# Fitting a nanobody to the helical face of an A/B barrel

How does a binder grip a surface where charged side chains, aromatic rings and small polar groups lie side by side? Charges and hydroxyls need partners to replace the water they lose, while rings need close packing. Our target, a stress-response A/B barrel domain-containing protein from Actinomycetes, presents this mixture across its helices and a neighboring strand.

Target sequence: MITHIALFKLKDGIERSSPSVVEAEKFARAVGSHVPELVDWRVGWNMVDRDISYDFAVIGVLPDLAALEKYQANAFHQESVQKWREISDWVVADLEDS

Starting nanobody: QVQLVESGGGVVQPGRSLRLSCAASGSTDSIEAMGWYRQAPGKQRELVASIIIGIDYINYADSVKGRFTISRDNSKNTMYLQMNSLKPEDTAVYYCYAEVYYDSSSRPNYIRTYWGQGTQVTVSS

This is the structural model for those sequences.
Amino acid sequence: MITHIALFKLKDGIERSSPSVVEAEKFARAVGSHVPELVDWRVGWNMVDRDISYDFAVIGVLPDLAALEKYQANAFHQESVQKWREISDWVVADLEDS
Amino acid sequence: QVQLVESGGGVVQPGRSLRLSCAASGSTDSIEAMGWYRQAPGKQRELVASIIIGIDYINYADSVKGRFTISRDNSKNTMYLQMNSLKPEDTAVYYCYAEVYYDSSSRPNYIRTYWGQGTQVTVSS
């Protein structure tokens, strides 16, 4: 099992309430149903504001590296990534679970 | 809670049409996405078509583009899949699904997927 984690920080001047962020959030929520390889999918906004905090997070669980590659190549997921690229910068970690 | 009931499956000859329906009941105002998956014997399940509610986004699998049309009626309680120019490779059990987003103090940012029971579509001579 692989746990995929992405943390997003909105670019300067972009508010959570803006139409572009609302659209990107709806895409992110739908990734779980559009990528059949995903075993689990969670998204959410940061609720504790610290200097090191990011704004939005996604967490996906995949069975193996082959599934992770299909997730990365998935056309709907790539469209979601494009929406998020317009409004944010992000970092990724992939953890191996048993 | 959301309940989904599919209908409209059957046996048809190649080139013919079928229309699938998915009636949603329960807490339907919380639905944020709906769509169709299918699974043929010996194959992995495949996303066929989907709608993201609120942004008027519709997605189709490449294998069905131009032949299938997903829609919702004005009540937003029923989703349809119009399947034209059916081929033997479209033979599968078709499942509708709905995604619900819950955001409450006890369970913030929770996404749950509800599934129908499936309806068989068979395309054969």
């Amino acid at each position: 099992m692989i746990t995929h984690i992405a943390l997003f920080k909105l670019k300067d001047g972009i508010e959570r309430s803006s139409p572009s962020v609302v659209e990107a959030e709806k895409f992110a929520r739908a990734v779980g149903s559009h990528v059949p390889e995903l075993v689990d999918w969670r998204v959410g906004w940061n609720m504790v504001d610290r200097d090191i905090s990011y704004d939005f997070a996604v967490i996906g669980v995949l069975p193996d590296l082959a599934a992770l590659e299909k997730y990365q190549a998935n056309a709907f997921h790539q469209e979601s990534v494009q929406k998020w690229r317009e409004i944010s910068d992000w970092v990724v970690a992939d953890l191996e679970d048993s | 809670q959301v309940q989904l009931v599919e209908s409209g499956g059957g046996v048809v000859q190649p080139g013919r049409s079928l229309r699938l329906s998915c009636a949603a009941s329960g807490s339907t105002d919380s639905i944020e996405a709906m769509g169709w998956y299918r699974q043929a014997p010996g194959k992995q399940r495949e996303l066929v078509a989907s709608i993201i509610i609120g942004i008027d986004y519709i997605n189709y699998a490449d294998s069905v583009k131009g032949r299938f049309t997903i829609s919702r009626d004005n009540s937003k309680n029923t989703m349809y899949l119009q399947m034209n120019s059916l081929k033997p490779e479209d033979t599968a059990v078709y499942y509708c699904y709905a995604e619900v987003y819950y955001d409450s103090s006890s369970r913030p940012n929770y996404i749950r997927t509800y599934w129908g029971q499936g309806t068989q579509v068979t395309v054969s001579s």

All structures and binding effects here are computed estimates, untested by experiment. Numbering is sequential along each chain and follows no antibody scheme. Substitutions are always in the binder, and each design is built from, and compared with, the best design so far.

## CDR1 and its neighboring loops

Binder Glu32 packs against target Arg29 and forms a salt bridge with it, while binder Ile53 grazes target Lys26. What do E32D and I53V do?

Prediction: Binding is essentially unchanged, and the starting design stays. Asp32 pairs with both target Lys26 and Arg29, and the Val53 backbone hydrogen-bonds to that lysine. These added interactions may only repay the cost of displacing water.

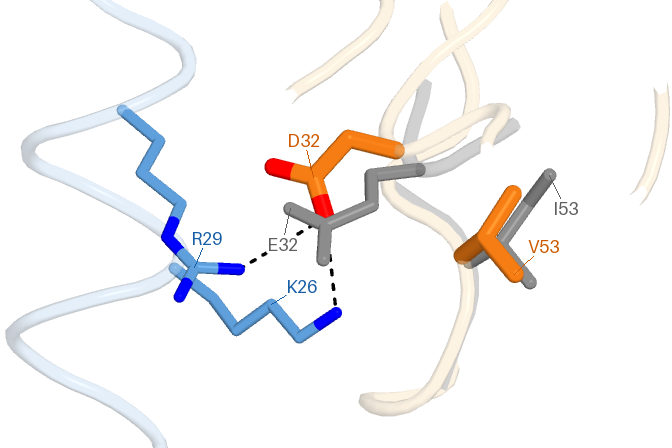
E32D and I53V beside target Lys26 and Arg29, with old side chains gray, new ones orange and target residues blue. The close-ups each come from a single predicted structure, whose polar contacts are dashed; a bond that most other predictions lack is treated as absent in the text.

In CDR3, Tyr97 rests on target Ser33, and binder Asn109 on target Gly44. What follows from Y97P with N109G?

Prediction: The pair is predicted to destabilize the complex severely, and no reliable bound arrangement emerges. Losing the ring may be enough, though rigid proline or flexible glycine could also disturb the loop.

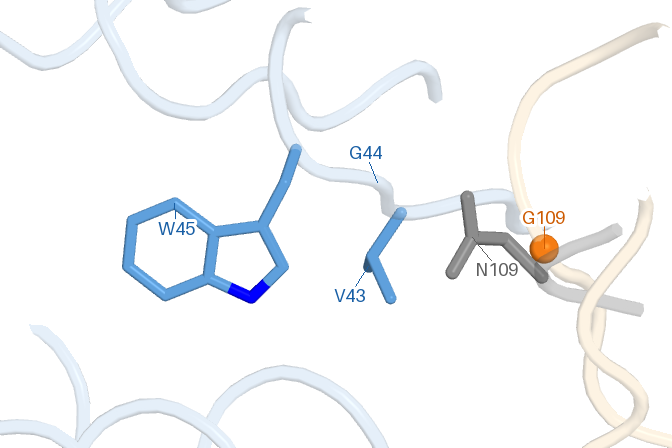
N109G beside target Val43, Gly44 and Trp45.

What if Y97N alone replaces the ring lying against target Ser33 with an amide?

Prediction: Modeled binding is far weaker, and the nanobody's placement becomes uncertain. Asparagine can still hydrogen-bond, so tyrosine's reach or bulk probably matters here.

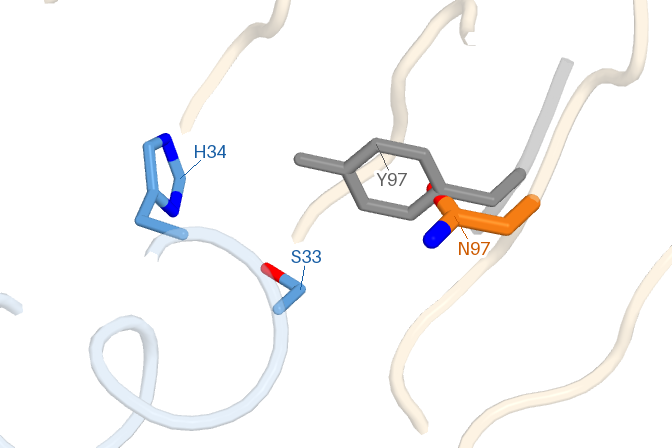
Y97N beside target Ser33 and His34.

Return to binder Glu32, paired with target Arg29, and binder Ile53, brushing target Lys26. How do E32S and I53R fare?

Prediction: They are computed to be highly unfavorable, leaving no dependable model of the complex. Removing an acid and adding a base beside two positive target residues plausibly turns attraction into repulsion.

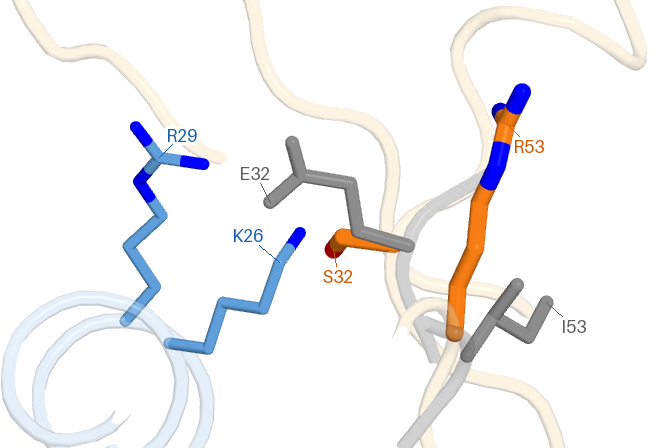
E32S and I53R overlaid on the earlier pose, near target Lys26 and Arg29.

## CDR2 and CDR3 against the helices

Binder Tyr57 lies against target Phe27, Phe76 and Glu79, hydrogen-bonding to the last. What does Y57I do?

Prediction: This design is predicted to bind much more weakly, with no clear docking position. Isoleucine is hydrophobic, but probably cannot span both target rings, and it has no hydroxyl for the acid.

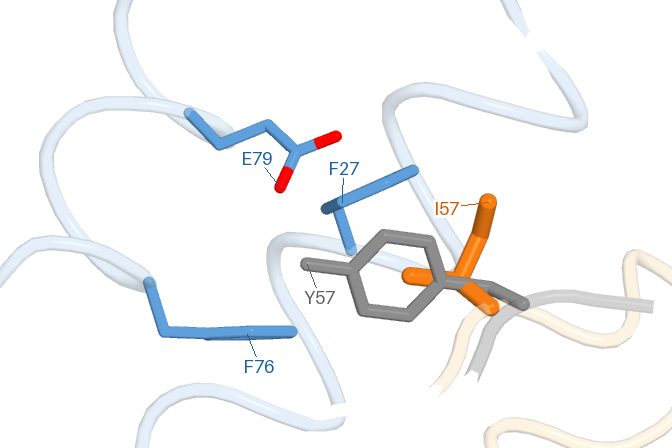
Y57I beside target Phe27, Phe76 and Glu79.

Now combine Y57H, at that aromatic patch, with Y97R, N109T and I111V, whose original residues touch target Ser33, Gly44 and Arg29 respectively. What happens?

Prediction: The combination is expected to reduce affinity sharply, and its contacts cannot be assigned. Replacing either tyrosine alone is already costly, so we learn little about the other two substitutions.

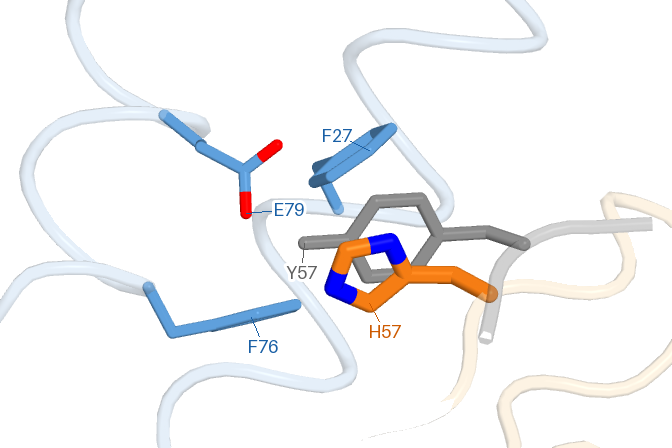
Y57H beside target Phe27, Phe76 and Glu79.

Binder Ile52 touches target Ala30 and Phe76, and binder Tyr101 leans on target Arg29. What if I52Y and Y101K join Y57F at the aromatic patch and Y97K over target Ser33?

Prediction: Computed binding is far weaker, without a trustworthy pose. Crowding, charge repulsion and lost tyrosine contacts are all possible causes. The value of the Tyr57 hydroxyl cannot be separated out.

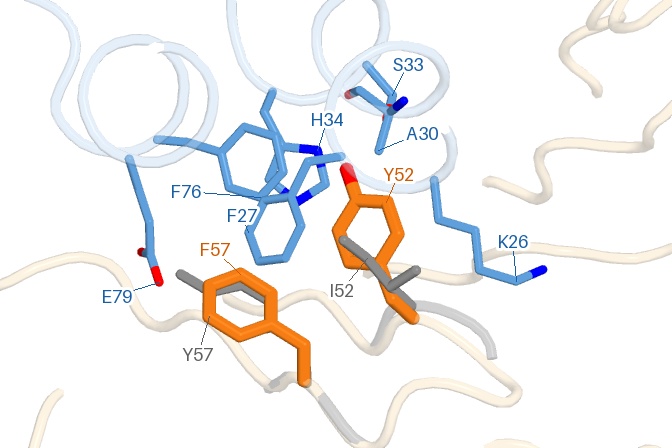
I52Y and Y57F overlaid on the earlier pose, near target Phe27, Ala30, Phe76 and Glu79.

Binder Ser50 sits against target His34 and hydrogen-bonds to it. How does S50E fare?

Prediction: It is predicted to destabilize the complex greatly, leaving the binding geometry unresolved. Glutamate can partner histidine, but a longer, charged side chain may not fit where serine does.

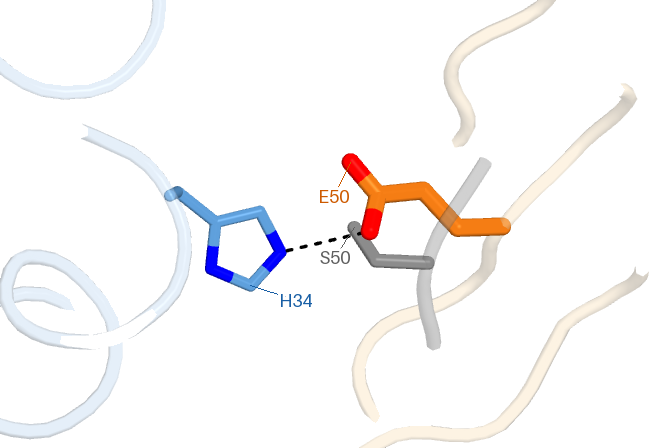
S50E beside target His34.

Binder Ile52 and Tyr57 share target Phe76, whereas binder Asp56 and Ser106 have no lasting contact. What comes of I52F, D56N, Y57K and S106N?

Prediction: Together they are computed to be very unfavorable, and no convincing complex forms. Losing the Tyr57 ring is a reasonable suspect, though the other substitutions may contribute.

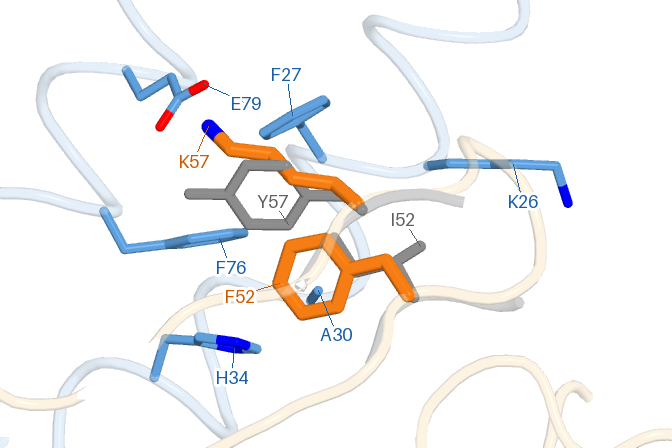
Y57K and I52F overlaid on the earlier pose, near target Phe27, Ala30, Phe76 and Glu79.

Binder Glu99 hydrogen-bonds to both the backbone and side chain of target Ser33. What if E99Y accompanies I52Y, at the contact with target Ala30 and Phe76?

Prediction: Expected affinity falls steeply, and the model cannot place the binder reliably. Two added rings may be too bulky to lie against the helix.

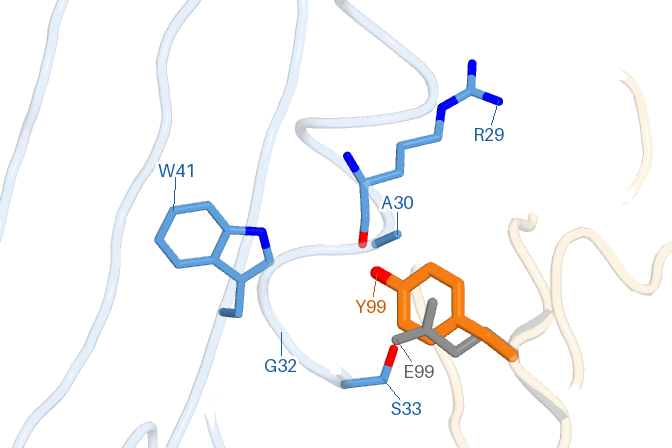
E99Y overlaid on the earlier pose, near target Arg29, Ser33 and Trp41.

Binder Ile55 nestles against target Glu23, Lys26 and Phe27. What does I55K do alongside E99S, which shortens the partner of target Ser33?

Prediction: The design is predicted to bind far more weakly, with no settled orientation. Lysine might pair with target Glu23, but could also be repelled by target Lys26. Neither substitution is tested alone.

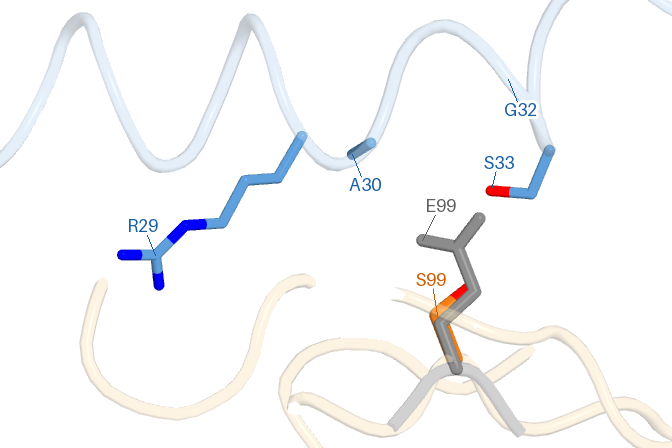
E99S overlaid on the earlier pose, near target Arg29, Ala30, Gly32 and Ser33.

Target His34 is held by binder Ser50 and grazed by binder Asn59, while binder Tyr57 covers the aromatic patch and binder Ile111 meets target Arg29. What results from S50N, Y57H, N59L and I111W?

Prediction: Predicted binding is much weaker, and no bound structure can be trusted. Asparagine may crowd target His34, or the smaller ring at 57 may cover too little, but the causes remain entangled.

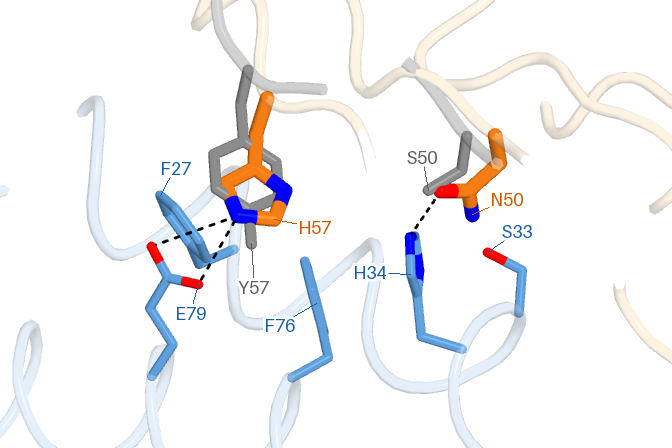
Y57H and S50N beside target Phe27, His34, Phe76 and Glu79.

## Around target Arg29, Ala30 and Ser33

Binder Ala33 and Tyr102 make no steady contact, while binder Glu32 and Glu99 engage target Arg29 and Ser33 respectively. What about E32D, A33V, E99T and Y102E together?

Prediction: The set is predicted to stabilize the complex and becomes the best design so far. Val33 packs against target Ala30, Asp32 bridges to target Lys26 and Arg29, Thr99 only skims target Ser33, and Glu102 has no steady partner. Elsewhere, binder Asn59 meets target His34, and binder Tyr97 and Tyr101 gain hydrogen bonds to target Ser33 and the target Val43 backbone respectively. Snugger packing may explain the gain, but no single substitution can take credit.

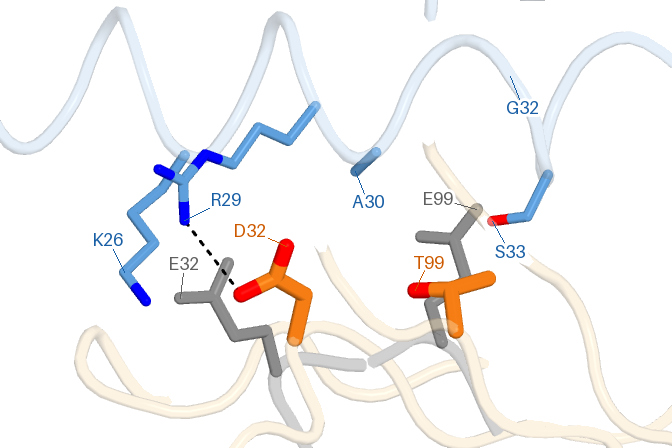
E32D and E99T beside target Lys26, Arg29 and Ser33.

Binder Val33 now touches target Ala30, binder Ile55 and Tyr57 share target Phe27, and binder Thr99 brushes target Ser33. What do V33A, I55V, Y57R and T99D do?

Prediction: They are expected to reduce affinity and are not kept. Arg57 forms a salt bridge with target Glu79 but leaves target Phe76, Val55 exchanges target Phe27 for Glu23, and Ala33 loses contact. Asp99 hydrogen-bonds to target Ser33, while the recent gains of binder Asn59, Tyr97 and Tyr101 disappear. The new polar pairs apparently cannot offset these losses.

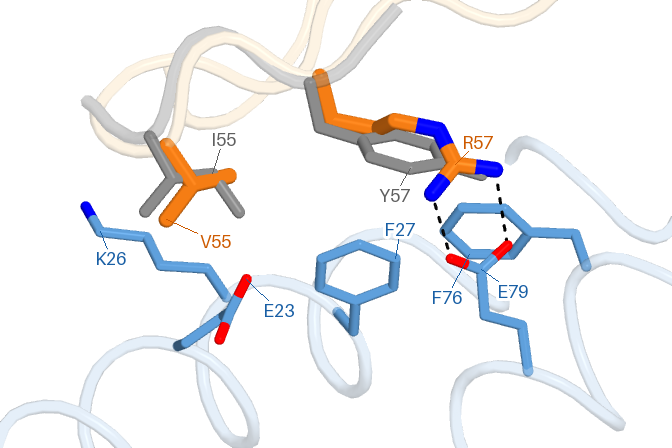
Y57R and I55V beside target Glu23, Lys26, Phe27, Phe76 and Glu79.

What if V33W alone enlarges the side chain facing target Ala30?

Prediction: This substitution is computed to be strongly unfavorable. Trp33 spreads over target Arg29, Ala30, Ser33 and His34, hydrogen-bonding to the serine. Yet binder Tyr97 loses its hold on that serine, and binder Tyr57 its hydrogen bond to target Glu79. The large ring probably makes its contacts at the expense of its neighbors.

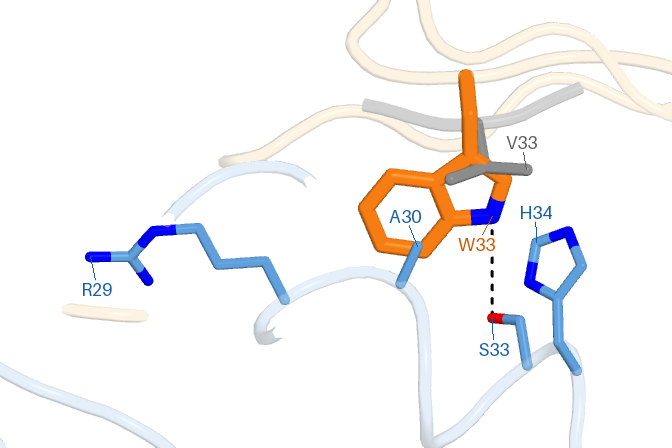
V33W beside target Arg29, Ala30, Ser33 and His34.

## The strand and the rim of the site

Binder Tyr101 lies against target Arg29 and Val43, hydrogen-bonding to the valine's backbone. How does Y101L fare?

Prediction: The design is predicted to bind more tightly, so Leu101 is carried forward. It still touches target Arg29, and binder Ile111 now packs against target Trp41, with a hydrogen bond between their backbones. Binder Asp32 releases target Lys26, and binder Asn109 leaves target Gly44. The smaller side chain may let CDR3 settle along the strand.

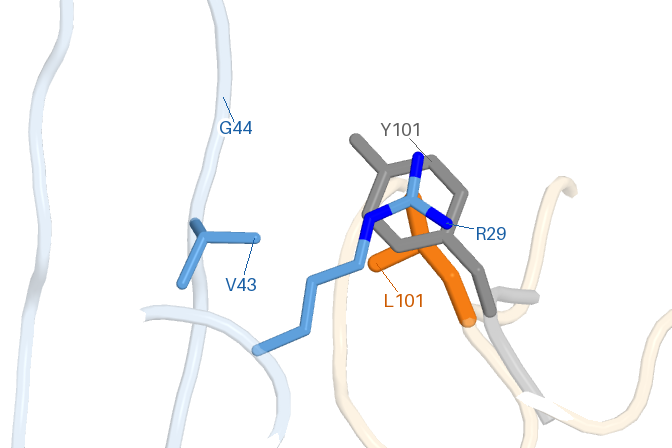
Y101L beside target Arg29, Val43 and Gly44.

Binder Ile52 sits among target Phe27, Ala30 and Phe76, and binder Leu101 beside target Arg29. What follows from I52S with L101E?

Prediction: The pair is predicted to destabilize the complex severely, with no credible arrangement remaining. Serine probably leaves a hydrophobic gap, and glutamate may suit the arginine's carbon chain poorly despite the opposite charge.

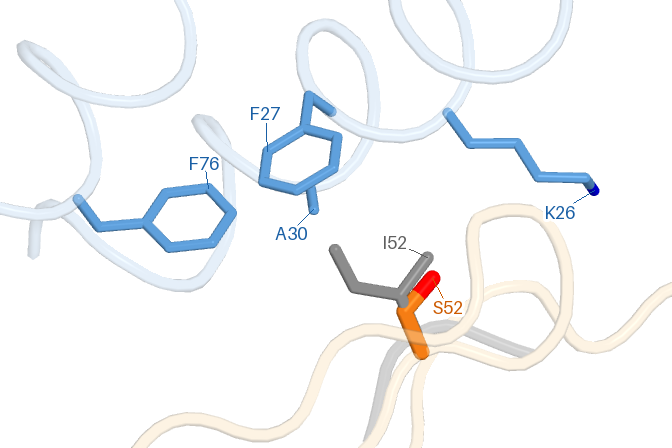
I52S overlaid on the earlier pose, near target Phe27, Ala30 and Phe76.

Neither binder Met34 nor binder Thr113 touches the target consistently. What comes of M34V and T113I?

Prediction: They are expected to enhance affinity, and both are kept. Ile113 reaches target Ser33, and binder Tyr37 meets target Pro36, while binder Asn59 eases off target His34. Added packing at the rim may help. Val34 still has no steady contact, but could act from within the nanobody.

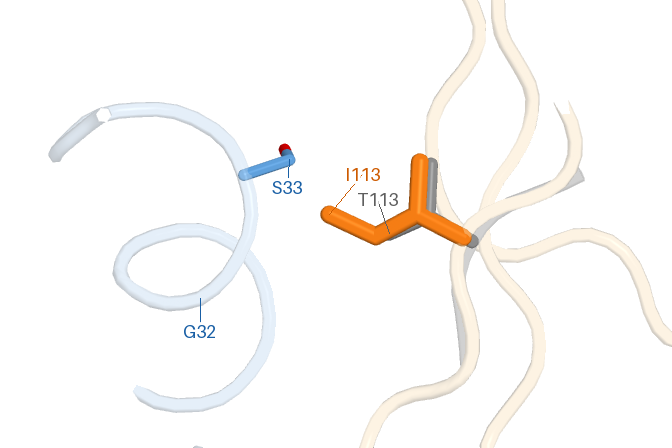
T113I beside target Gly32 and Ser33.

Binder Asn59 only brushes target His34 and Phe76. What does N59Y do?

Prediction: Computed binding is about the same, so Asn59 stays. Tyr59 packs against target His34 and the binder Ile53 backbone hydrogen-bonds to target Lys26, but binder Ile52 loses target Phe27. The gains and the loss may cancel.

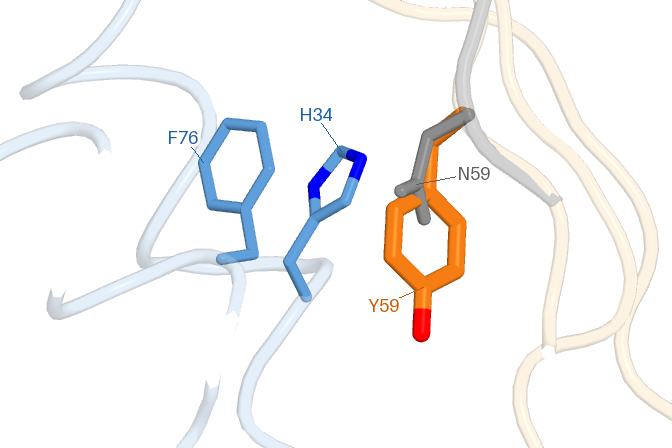
N59Y beside target His34 and Phe76.

## The whole interface

The best design overall carries E32D, A33V, M34V, E99T, Y101L, Y102E and T113I. It is predicted to bind far more tightly than the starting nanobody, with a confidently modeled interface.

Final nanobody: QVQLVESGGGVVQPGRSLRLSCAASGSTDSIDVVGWYRQAPGKQRELVASIIIGIDYINYADSVKGRFTISRDNSKNTMYLQMNSLKPEDTAVYYCYATVLEDSSSRPNYIRIYWGQGTQVTVSS

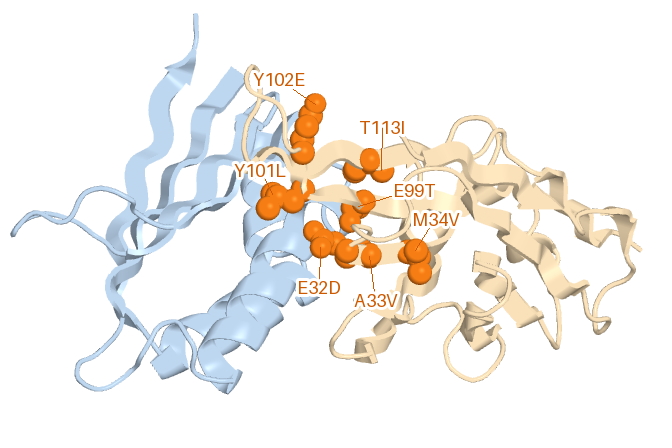
The final complex, with the target pale blue, the binder pale orange and side chains that differ from the start as orange spheres.

What does this target want from a binder? At the patch of target Phe27, Ala30 and Phe76, the predictions favor branched hydrophobic residues at binder positions 33, 52 and 55, plus a tyrosine at 57 that also reaches target Glu79. They favor an acid at 32 facing target Arg29, a small serine at 50 for target His34, and a tyrosine at 97 over target Ser33, which binder Ile113 also touches. With leucine at 101, CDR3 lies along the strand: binder Asn109 and Ile111 pair their backbones with target Val43 and Trp41, and binder Arg107 forms a salt bridge with target Asp40.

The predictions disfavor replacing binder Tyr57 or Tyr97, putting glutamate at 50, or putting tryptophan at 33. Less certainly, since those substitutions come in groups, they disfavor rings or serine at 52 and positive charges near target Lys26 and Arg29. A new contact has to be weighed against those it displaces.